Designing a nanobody against ribonuclease P protein

The target is the ribonuclease P protein component from Desulfobulbaceae.

Target sequence: MQRSGQRNSKRLRKTGEFNRVYRNGARLYGKGFTLVYLRDEQSDNRVSESRLGISVPRKVGNAVQRNRIKRIIREAFRLHREVFPQYSDIVFAVRPGFPLTGMQAVRDAVAVLITRGMK

Starting nanobody, numbered sequentially along the chain: QVQLVESGGGLVQAGGTLKLSCAASGSISDFYVMAWYRQAPGKQRELVASITITGTTDYADSVKGRFTISKDNAENTLYLRMNSLKPEDTAVYYCKALKAVGRKLYEYWGQGTQVTVSS

The predicted pose of the binder on its target:
Amino acid sequence: MQRSGQRNSKRLRKTGEFNRVYRNGARLYGKGFTLVYLRDEQSDNRVSESRLGISVPRKVGNAVQRNRIKRIIREAFRLHREVFPQYSDIVFAVRPGFPLTGMQAVRDAVAVLITRGMK
Amino acid sequence: QVQLVESGGGLVQAGGTLKLSCAASGSISDFYVMAWYRQAPGKQRELVASITITGTTDYADSVKGRFTISKDNAENTLYLRMNSLKPEDTAVYYCKALKAVGRKLYEYWGQGTQVTVSS
């Protein structure tokens, strides 16, 4: 039985998907995080949407802190998809010292990286 | 379409102060990032300062403590106040804005204003 018509998994979930992005992706370095993205070279049309994976290692904080970090990053991606790399699989890799405390701060930090790094 | 027009450049002696303005043809309240770039003769264009939609600022190390970026949403204008100017600050200064239109993020650039700092 085929799964329902969920055509867009907006999330990277499998280790292999994360590894492919890490191995092949370009990097943008923020304070306390790295944005790694791998563009689909044939994604010149609007039907190919970006997917987001989030990595928050245990050394960043306890489970409550790590889950809060994931939540604000997911919310930023959900509400402001356009500031994230387009037509890409993206890993948002959080490191100790992550300074961002809300969705708007995440959105702004990503927008700054994009204006600086992507050409 | 957004148009950006810089003004306030000119000739100033070392140690002097200038205030650059960048007037937008429409509302700037929803621009994700606005920024000042500069390009000296024979050099690559470089980021000087940026300000996000929520007012978070960032500066190149070479201008930190001397330059202040700000914006006025009511006047649709971006500013750069430049104190303690040095001959090394001599460049054409460009205004840049990052705005979403639909699902795409667009960059808009001004034509530039010349700043010349004499020794």
């Amino acid at each position: 039985m085929q799964r329902s018509g969920q055509r867009n998994s907006k999330r990277l979930r499998k280790t292999g998907e994360f590894n492919r992005v890490y191995r092949n992706g370009a990097r943008l370095y923020g304070k306390g995080f790295t944005l790694v993205y791998l563009r689909d070279e044939q994604s010149d049309n609007r039907v190919s949407e970006s997917r987001l994976g989030i990595s928050v290692p245990r050394k960043v904080g306890n489970a409550v802190q790590r889950n809060r970090i994931k939540r604000i990053i997911r919310e930023a991606f959900r509400l402001h998809r356009e500031v994230f790399p387009q037509y890409s699989d993206i890993v948002f890799a959080v490191r100790p010292g992550f300074p961002l405390t809300g969705m708007q701060a995440v959105r702004d930090a990503v927008a700054v990286l994009i204006t600086r790094g992507m050409k | 379409q957004v148009q950006l027009v810089e003004s306030g450049g000119g000739l100033v002696q070392a140690g002097g102060t200038l205030k650059l303005s960048c007037a937008a043809s429409g509302s700037i309240s929803d621009f994700y990032v606005m920024a000042w770039y500069r390009q000296a003769p024979g050099k690559q264009r470089e980021l000087v300062a940026s300000i996000t939609i929520t007012g978070t600022t960032d500066y190149a190390d070479s201008v930190k403590g001397r330059f202040t970026i700000s914006k006025d949403n009511a006047e649709n204008t971006l500013y750069l106040r430049m104190n303690s100017l040095k001959p090394e600050d001599t460049a054409v200064y460009y205004c840049k804005a990052l705005k979403a239109v639909g699902r795409k993020l667009y960059e808009y650039w001004g034509q530039g204003t010349q700043v010349t700092v004499s020794s």

All structures and effects on binding described here are computed, and none has been tested by experiment.

1. What happens if the nanobody's Tyr106, in CDR3, is mutated to Phe? Prediction: the candidate ranks about the same as the starting design, which remains the running best. Neither ring makes a steady contact with the target, so the lost hydroxyl probably has little to do at the interface.

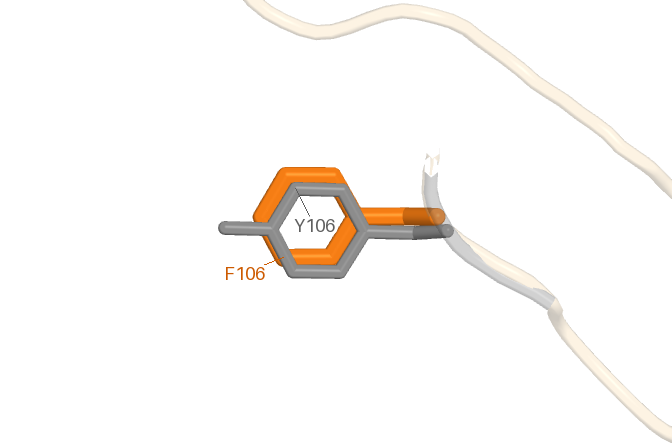
Tyr106 to Phe, with the old side chain in gray and the new in orange; target residues, blue in the close-ups, are too distant to appear here. Dashes in these pictures mark polar contacts in a single prediction; the text goes by what most predictions agree on, which may be fewer bonds.

2. How does Leu105 to Phe, next door in CDR3, fare? Prediction: it ranks far worse, and leucine stays. Leu105 rests against the target's Glu82, whereas with Phe the model cannot place the nanobody reliably. A large, rigid ring may not fit here, though there are no dependable new contacts to confirm that.

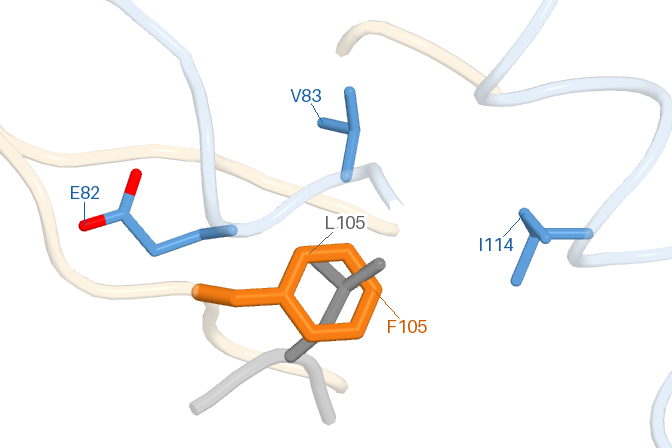
Leu105 to Phe, with target residues Glu82, Val83 and Ile114.

3. What about introducing a charge into CDR3 with Leu98 to Lys? Prediction: the candidate is far less likely to bind, by the model, and is dropped. Leu98 only grazes the target's Ala111 and Thr115, and the lysine version has no trustworthy binding arrangement. One plausible reason is the cost of drawing a charged group out of water to sit beside these uncharged residues.

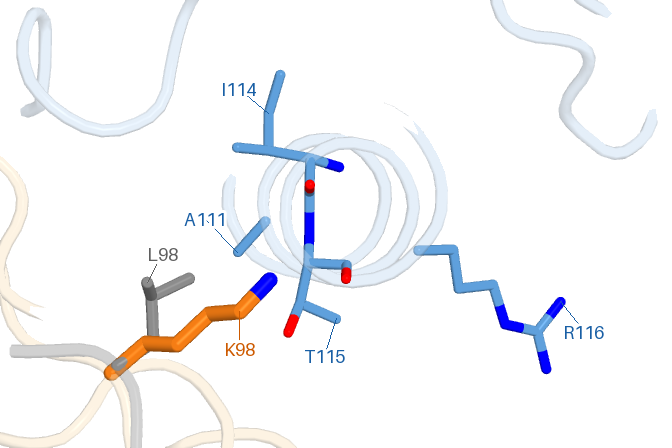
Leu98 to Lys, overlaid on the earlier design's pose, with target residues Ala111, Ile114, Thr115 and Arg116.

4. And what does removing a CDR3 charge, with Glu107 to Ala, do? Prediction: the modelled interaction gets stronger, making this the running best. The glutamate has no steady partner, but the alanine packs against the target's Met118. The binder's Leu98 now reaches Met118 too, while its Lys96 hydrogen-bonds to the Met118 backbone and leans on the target's Thr115. Framework residue Tyr37 gives up its hydrogen bond to the Thr115 backbone. A small nonpolar side chain seems to let this part of the nanobody settle around the methionine.

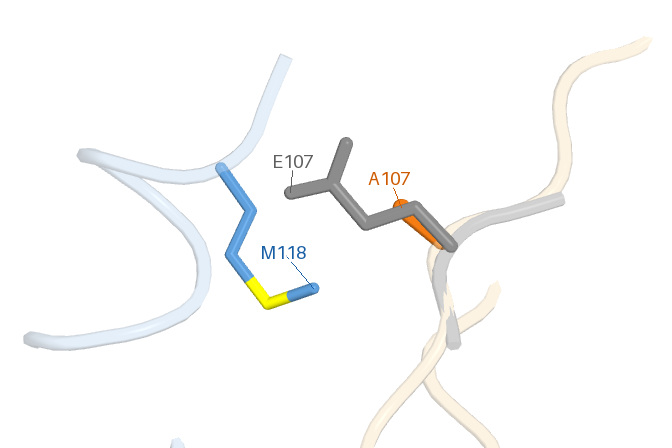
Glu107 to Ala, with target residue Met118.

5. Does lengthening an acid in CDR2, Asp58 to Glu, matter? Prediction: the two designs are about level by the score, so Asp58 stays. Both acids form a salt bridge with the target's Arg116, and the extra methylene apparently adds little.

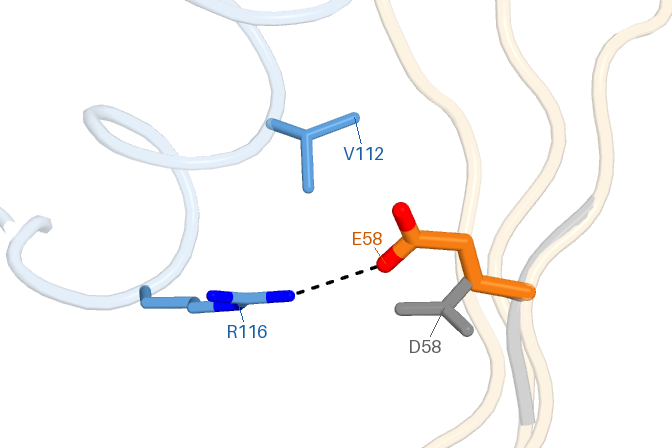
Asp58 to Glu, with target residues Val112 and Arg116.

6. What follows from shortening CDR2's Ile53 to Val? Prediction: the mutation is computed to be unfavorable and is not kept. Both side chains only brush the target's Arg107 and Asp108, so the contacts do not explain the decline.

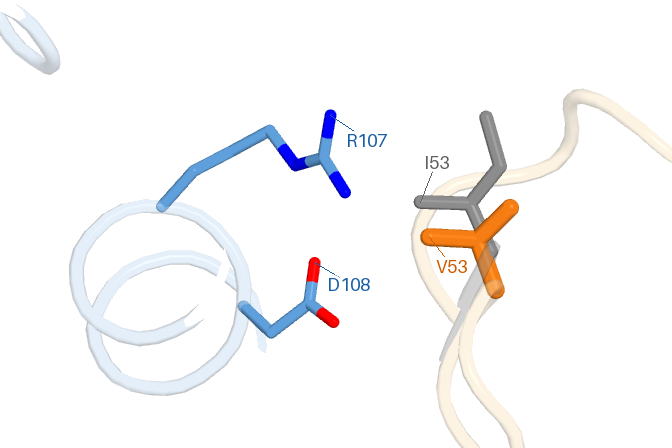
Ile53 to Val, with target residues Arg107 and Asp108.

7. How does CDR1 respond to Tyr32 to Phe? Prediction: the modelled interaction gets much weaker, and tyrosine is retained. Tyr32 hydrogen-bonds to the target's His80 and Glu82, and packs against both as well as Val83 and Arg107. Phe preserves most of the packing but loses the hydrogen bonds and the contact with His80. Since the two residues differ only by a hydroxyl, that group appears central to this site.

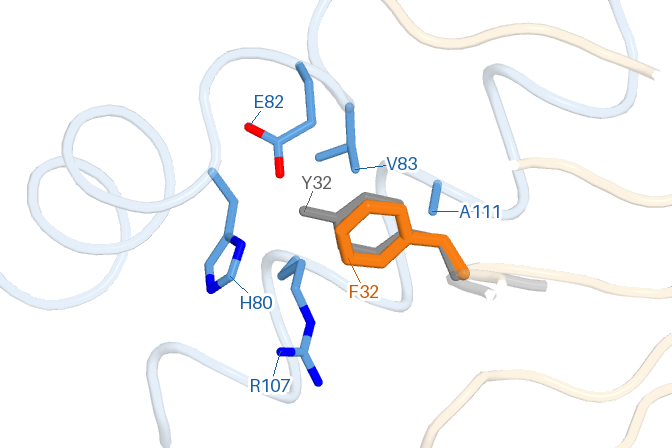
Tyr32 to Phe, with target residues His80, Glu82, Val83, Arg107 and Ala111.

8. What is the effect of Thr54 to Ser, which takes a methyl group from CDR2? Prediction: the candidate is superior by the score and becomes the running best. Serine keeps the hydrogen bond to the target's Asp108 and loses threonine's packing against the target's Gln104. These contacts do not account for the gain, although an unbranched side chain may be freer to orient its hydroxyl.

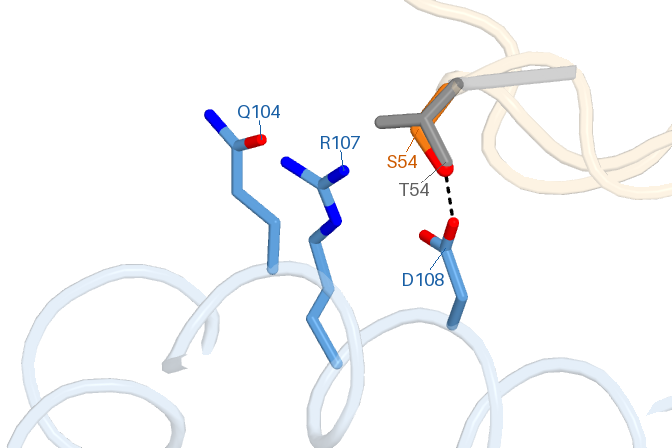
Thr54 to Ser, with target residues Gln104, Arg107 and Asp108.

9. With Ser54 in place, how does Asp58 to Glu fare? Prediction: the ranking is essentially unchanged, and the running best stands. In this design Asp58 has no steady hold on the target, while the longer Glu reaches the target's Arg116 to form a salt bridge. Such pairs often barely repay the loss of the water around each charge, which may be the case here.

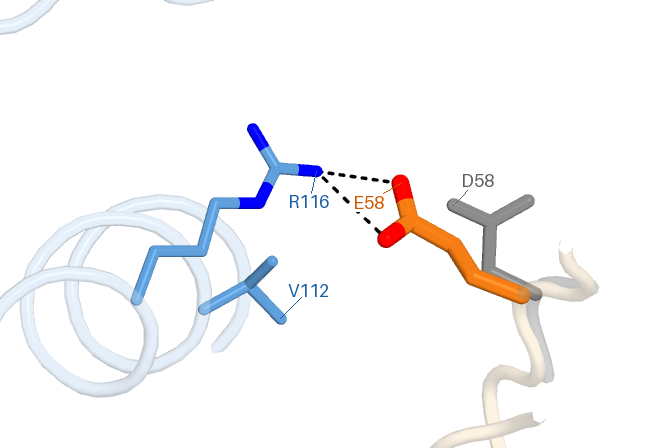
Asp58 to Glu in the Ser54 design, with target residues Val112 and Arg116.

10. What if Tyr32 to His in CDR1 comes together with Leu98 to Met, Arg103 to Asn and Leu105 to Val in CDR3? Prediction: the combination ranks far worse and is discarded. In the running best, Tyr32 hydrogen-bonds to the target's His80 and Glu82, and Arg103 has a backbone hydrogen bond with the target's Gln86. Leu98 lies against the target's Thr115 and Met118, and Leu105 against its Val83 and Met118. The candidate cannot be positioned with any certainty. Losing tyrosine is a reasonable suspect, given candidate 7, but no single mutation can be blamed.

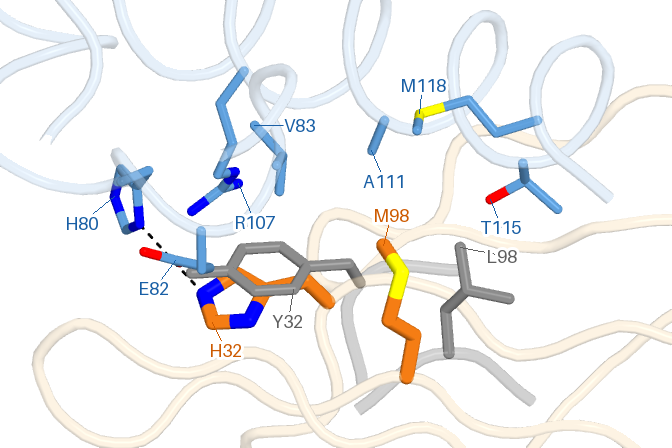
Tyr32 to His and Leu98 to Met, with target residues including His80, Glu82, Thr115 and Met118.

11. Does moving a side-chain branch in CDR2, with Ile53 to Leu, make a difference? Prediction: it is computed to be roughly neutral, so Ile53 remains. Where isoleucine skims the target's Arg107 and Asp108, leucine packs against Arg107. The binder's Ser54 also gains a hydrogen bond to that arginine and a backbone hydrogen bond with Asp108. Added contacts evidently need not improve predicted binding.

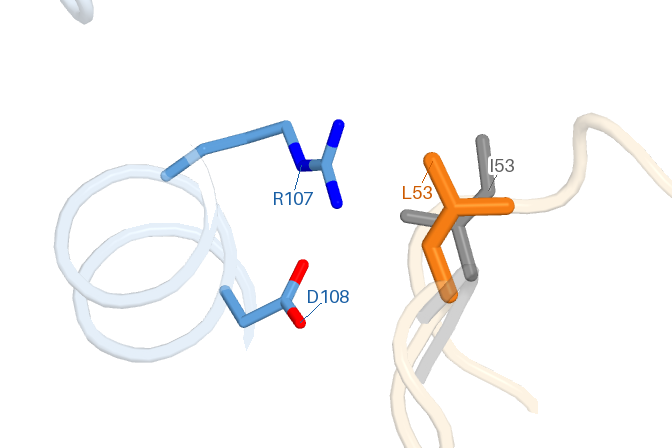
Ile53 to Leu, with target residues Arg107 and Asp108.

12. What comes of an aliphatic replacement in CDR1, Tyr32 to Leu? Prediction: the candidate is far inferior by the score, and Tyr32 stays. The hydrogen bonds to the target's His80 and Glu82 vanish, leaving only glancing contact with its Val83, Arg107 and Ala111. A new hydrogen bond from the binder's Ser54 to Arg107 does not compensate. Together with the Phe result, this suggests that hydrophobic character alone is not enough here.

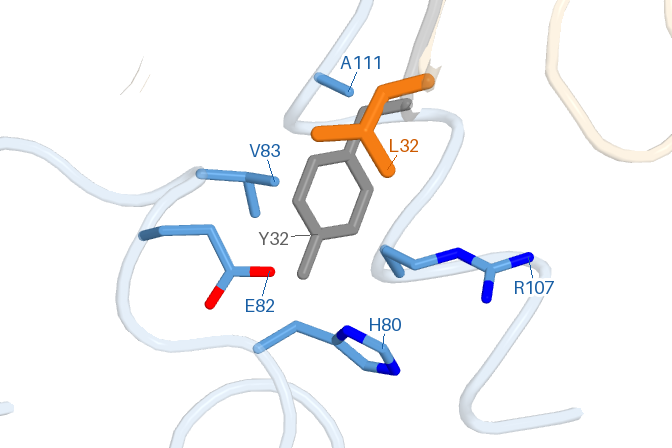
Tyr32 to Leu, with target residues His80, Glu82, Val83, Arg107 and Ala111.

13. How do Ile53 to Leu, Ser54 to Thr and Thr56 to Ser in CDR2 combine with Ala107 to Asp in CDR3? Prediction: binding is less likely, by the model, and the set is not adopted. Leu53 packs against the target's Arg107 and Thr54 keeps the hydrogen bond to its Asp108, but Ser56 loses a faint contact with that aspartate. The binder's Asp107 lacks alanine's contact with the target's Met118. Also gone are the hydrogen bond from the binder's Lys96 to the Met118 backbone and the packing of its Leu98 on the target's Thr115. Restoring Thr54 and an acid at binder position 107 may undo the earlier gains, though their shares cannot be separated.

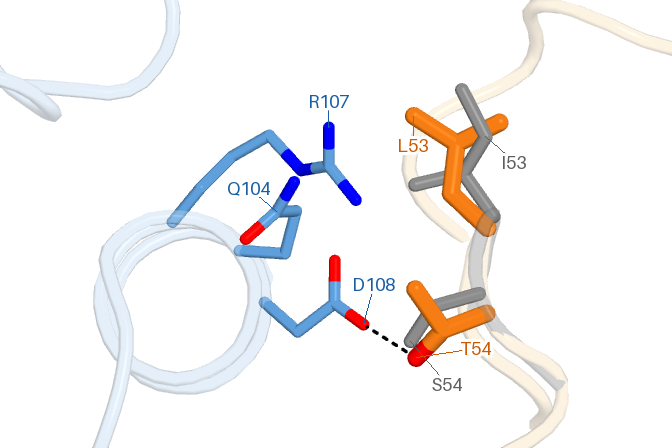
Ser54 to Thr and Ile53 to Leu, with target residues Gln104, Arg107 and Asp108.

14. What does Tyr106 to Phe do now that its CDR3 neighbor is Ala107? Prediction: the modelled interaction stays about as strong, and the running best is unchanged. Either ring makes only marginal contact with the target's Met118, so this hydroxyl again seems dispensable.

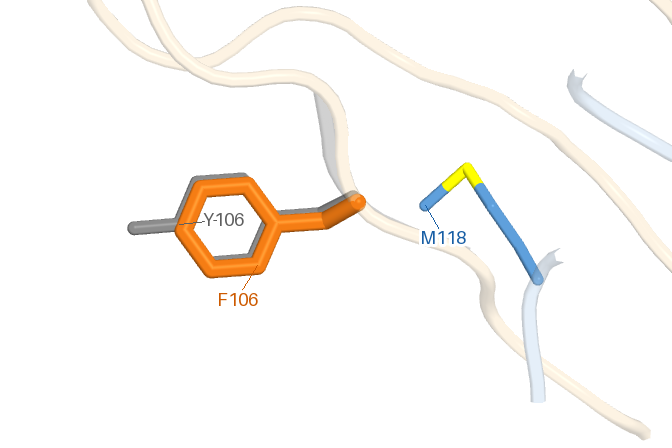
Tyr106 to Phe, with target residue Met118.

15. What happens when CDR2 gains a negative charge through Ser54 to Asp? Prediction: the candidate ranks worse, and serine is kept. Ser54 hydrogen-bonds to the target's Asp108. Aspartate instead forms a salt bridge with the target's Arg107, but brings its own charge close to Asp108. Repulsion and the lost hydrogen bond probably outweigh the new pairing.

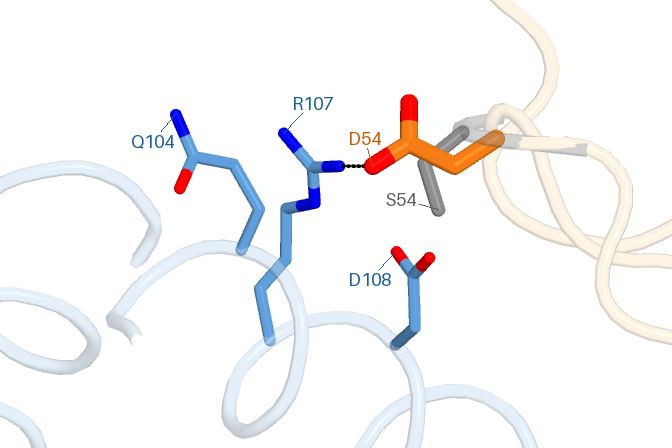
Ser54 to Asp, with target residues Gln104, Arg107 and Asp108.

16. What is the result of Ile53 to Leu and Asp58 to Glu in CDR2, joined by Leu98 to Phe and Val101 to Ile in CDR3? Prediction: the set is computed to be favorable and becomes the running best. Leu53 packs against the target's Arg107, Glu58 makes a salt bridge with its Arg116, and Ser54 gains the hydrogen bonds seen in candidate 11. Phe98, like the leucine before it, rests on the target's Thr115 and Met118, while position 101 still has no steady contact. The binder's Lys96 loses its packing on Thr115 and a hydrogen bond to that residue's backbone. Since Leu53 and Glu58 are each neutral alone, the broader Phe98 ring is a tempting explanation, but it is never tested by itself and the mutations may act together.

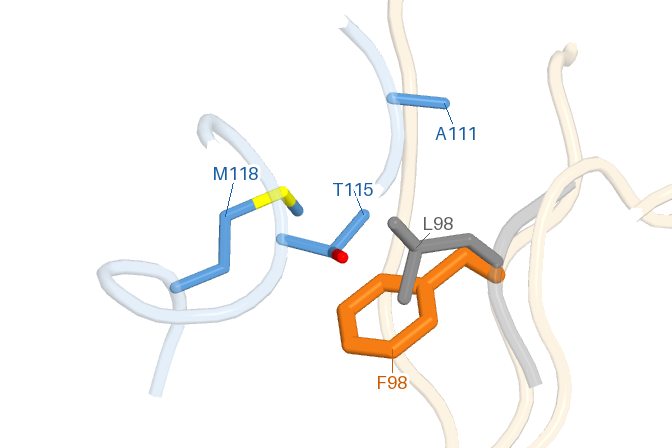
Leu98 to Phe, with target residues Ala111, Thr115 and Met118.

Candidate 16 is the best design overall. It ranks far better than the start, and its interface is predicted with confidence. It carries Ile53 to Leu, Thr54 to Ser, Asp58 to Glu, Leu98 to Phe, Val101 to Ile and Glu107 to Ala.

Final sequence: QVQLVESGGGLVQAGGTLKLSCAASGSISDFYVMAWYRQAPGKQRELVASITLSGTTEYADSVKGRFTISKDNAENTLYLRMNSLKPEDTAVYYCKAFKAIGRKLYAYWGQGTQVTVSS

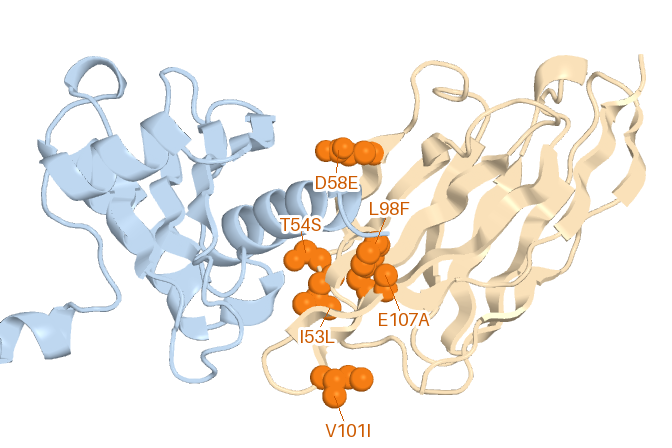
The final complex, with the target in pale blue, the nanobody in pale orange and the side chains that differ from the start as orange spheres.

What, then, does this target want from a binder? The predictions strongly favor tyrosine at binder position 32, with a ring to pack against the target's Val83 and Arg107 and a hydroxyl for its His80 and Glu82. At position 54 they favor a small, neutral hydrogen-bond donor, serine, which joins the binder's Thr52 in engaging the target's Asp108. Around the target's Thr115 and Met118 they favor nonpolar side chains: Leu or Phe at 98, Leu at 105 and Ala at 107. Leu53 and Glu58 suit the target's Arg107 and Arg116, though neither helps alone. The predictions argue against Phe or Leu at 32, Val at 53, Lys at 98, Phe at 105 and an acid at 54 or 107.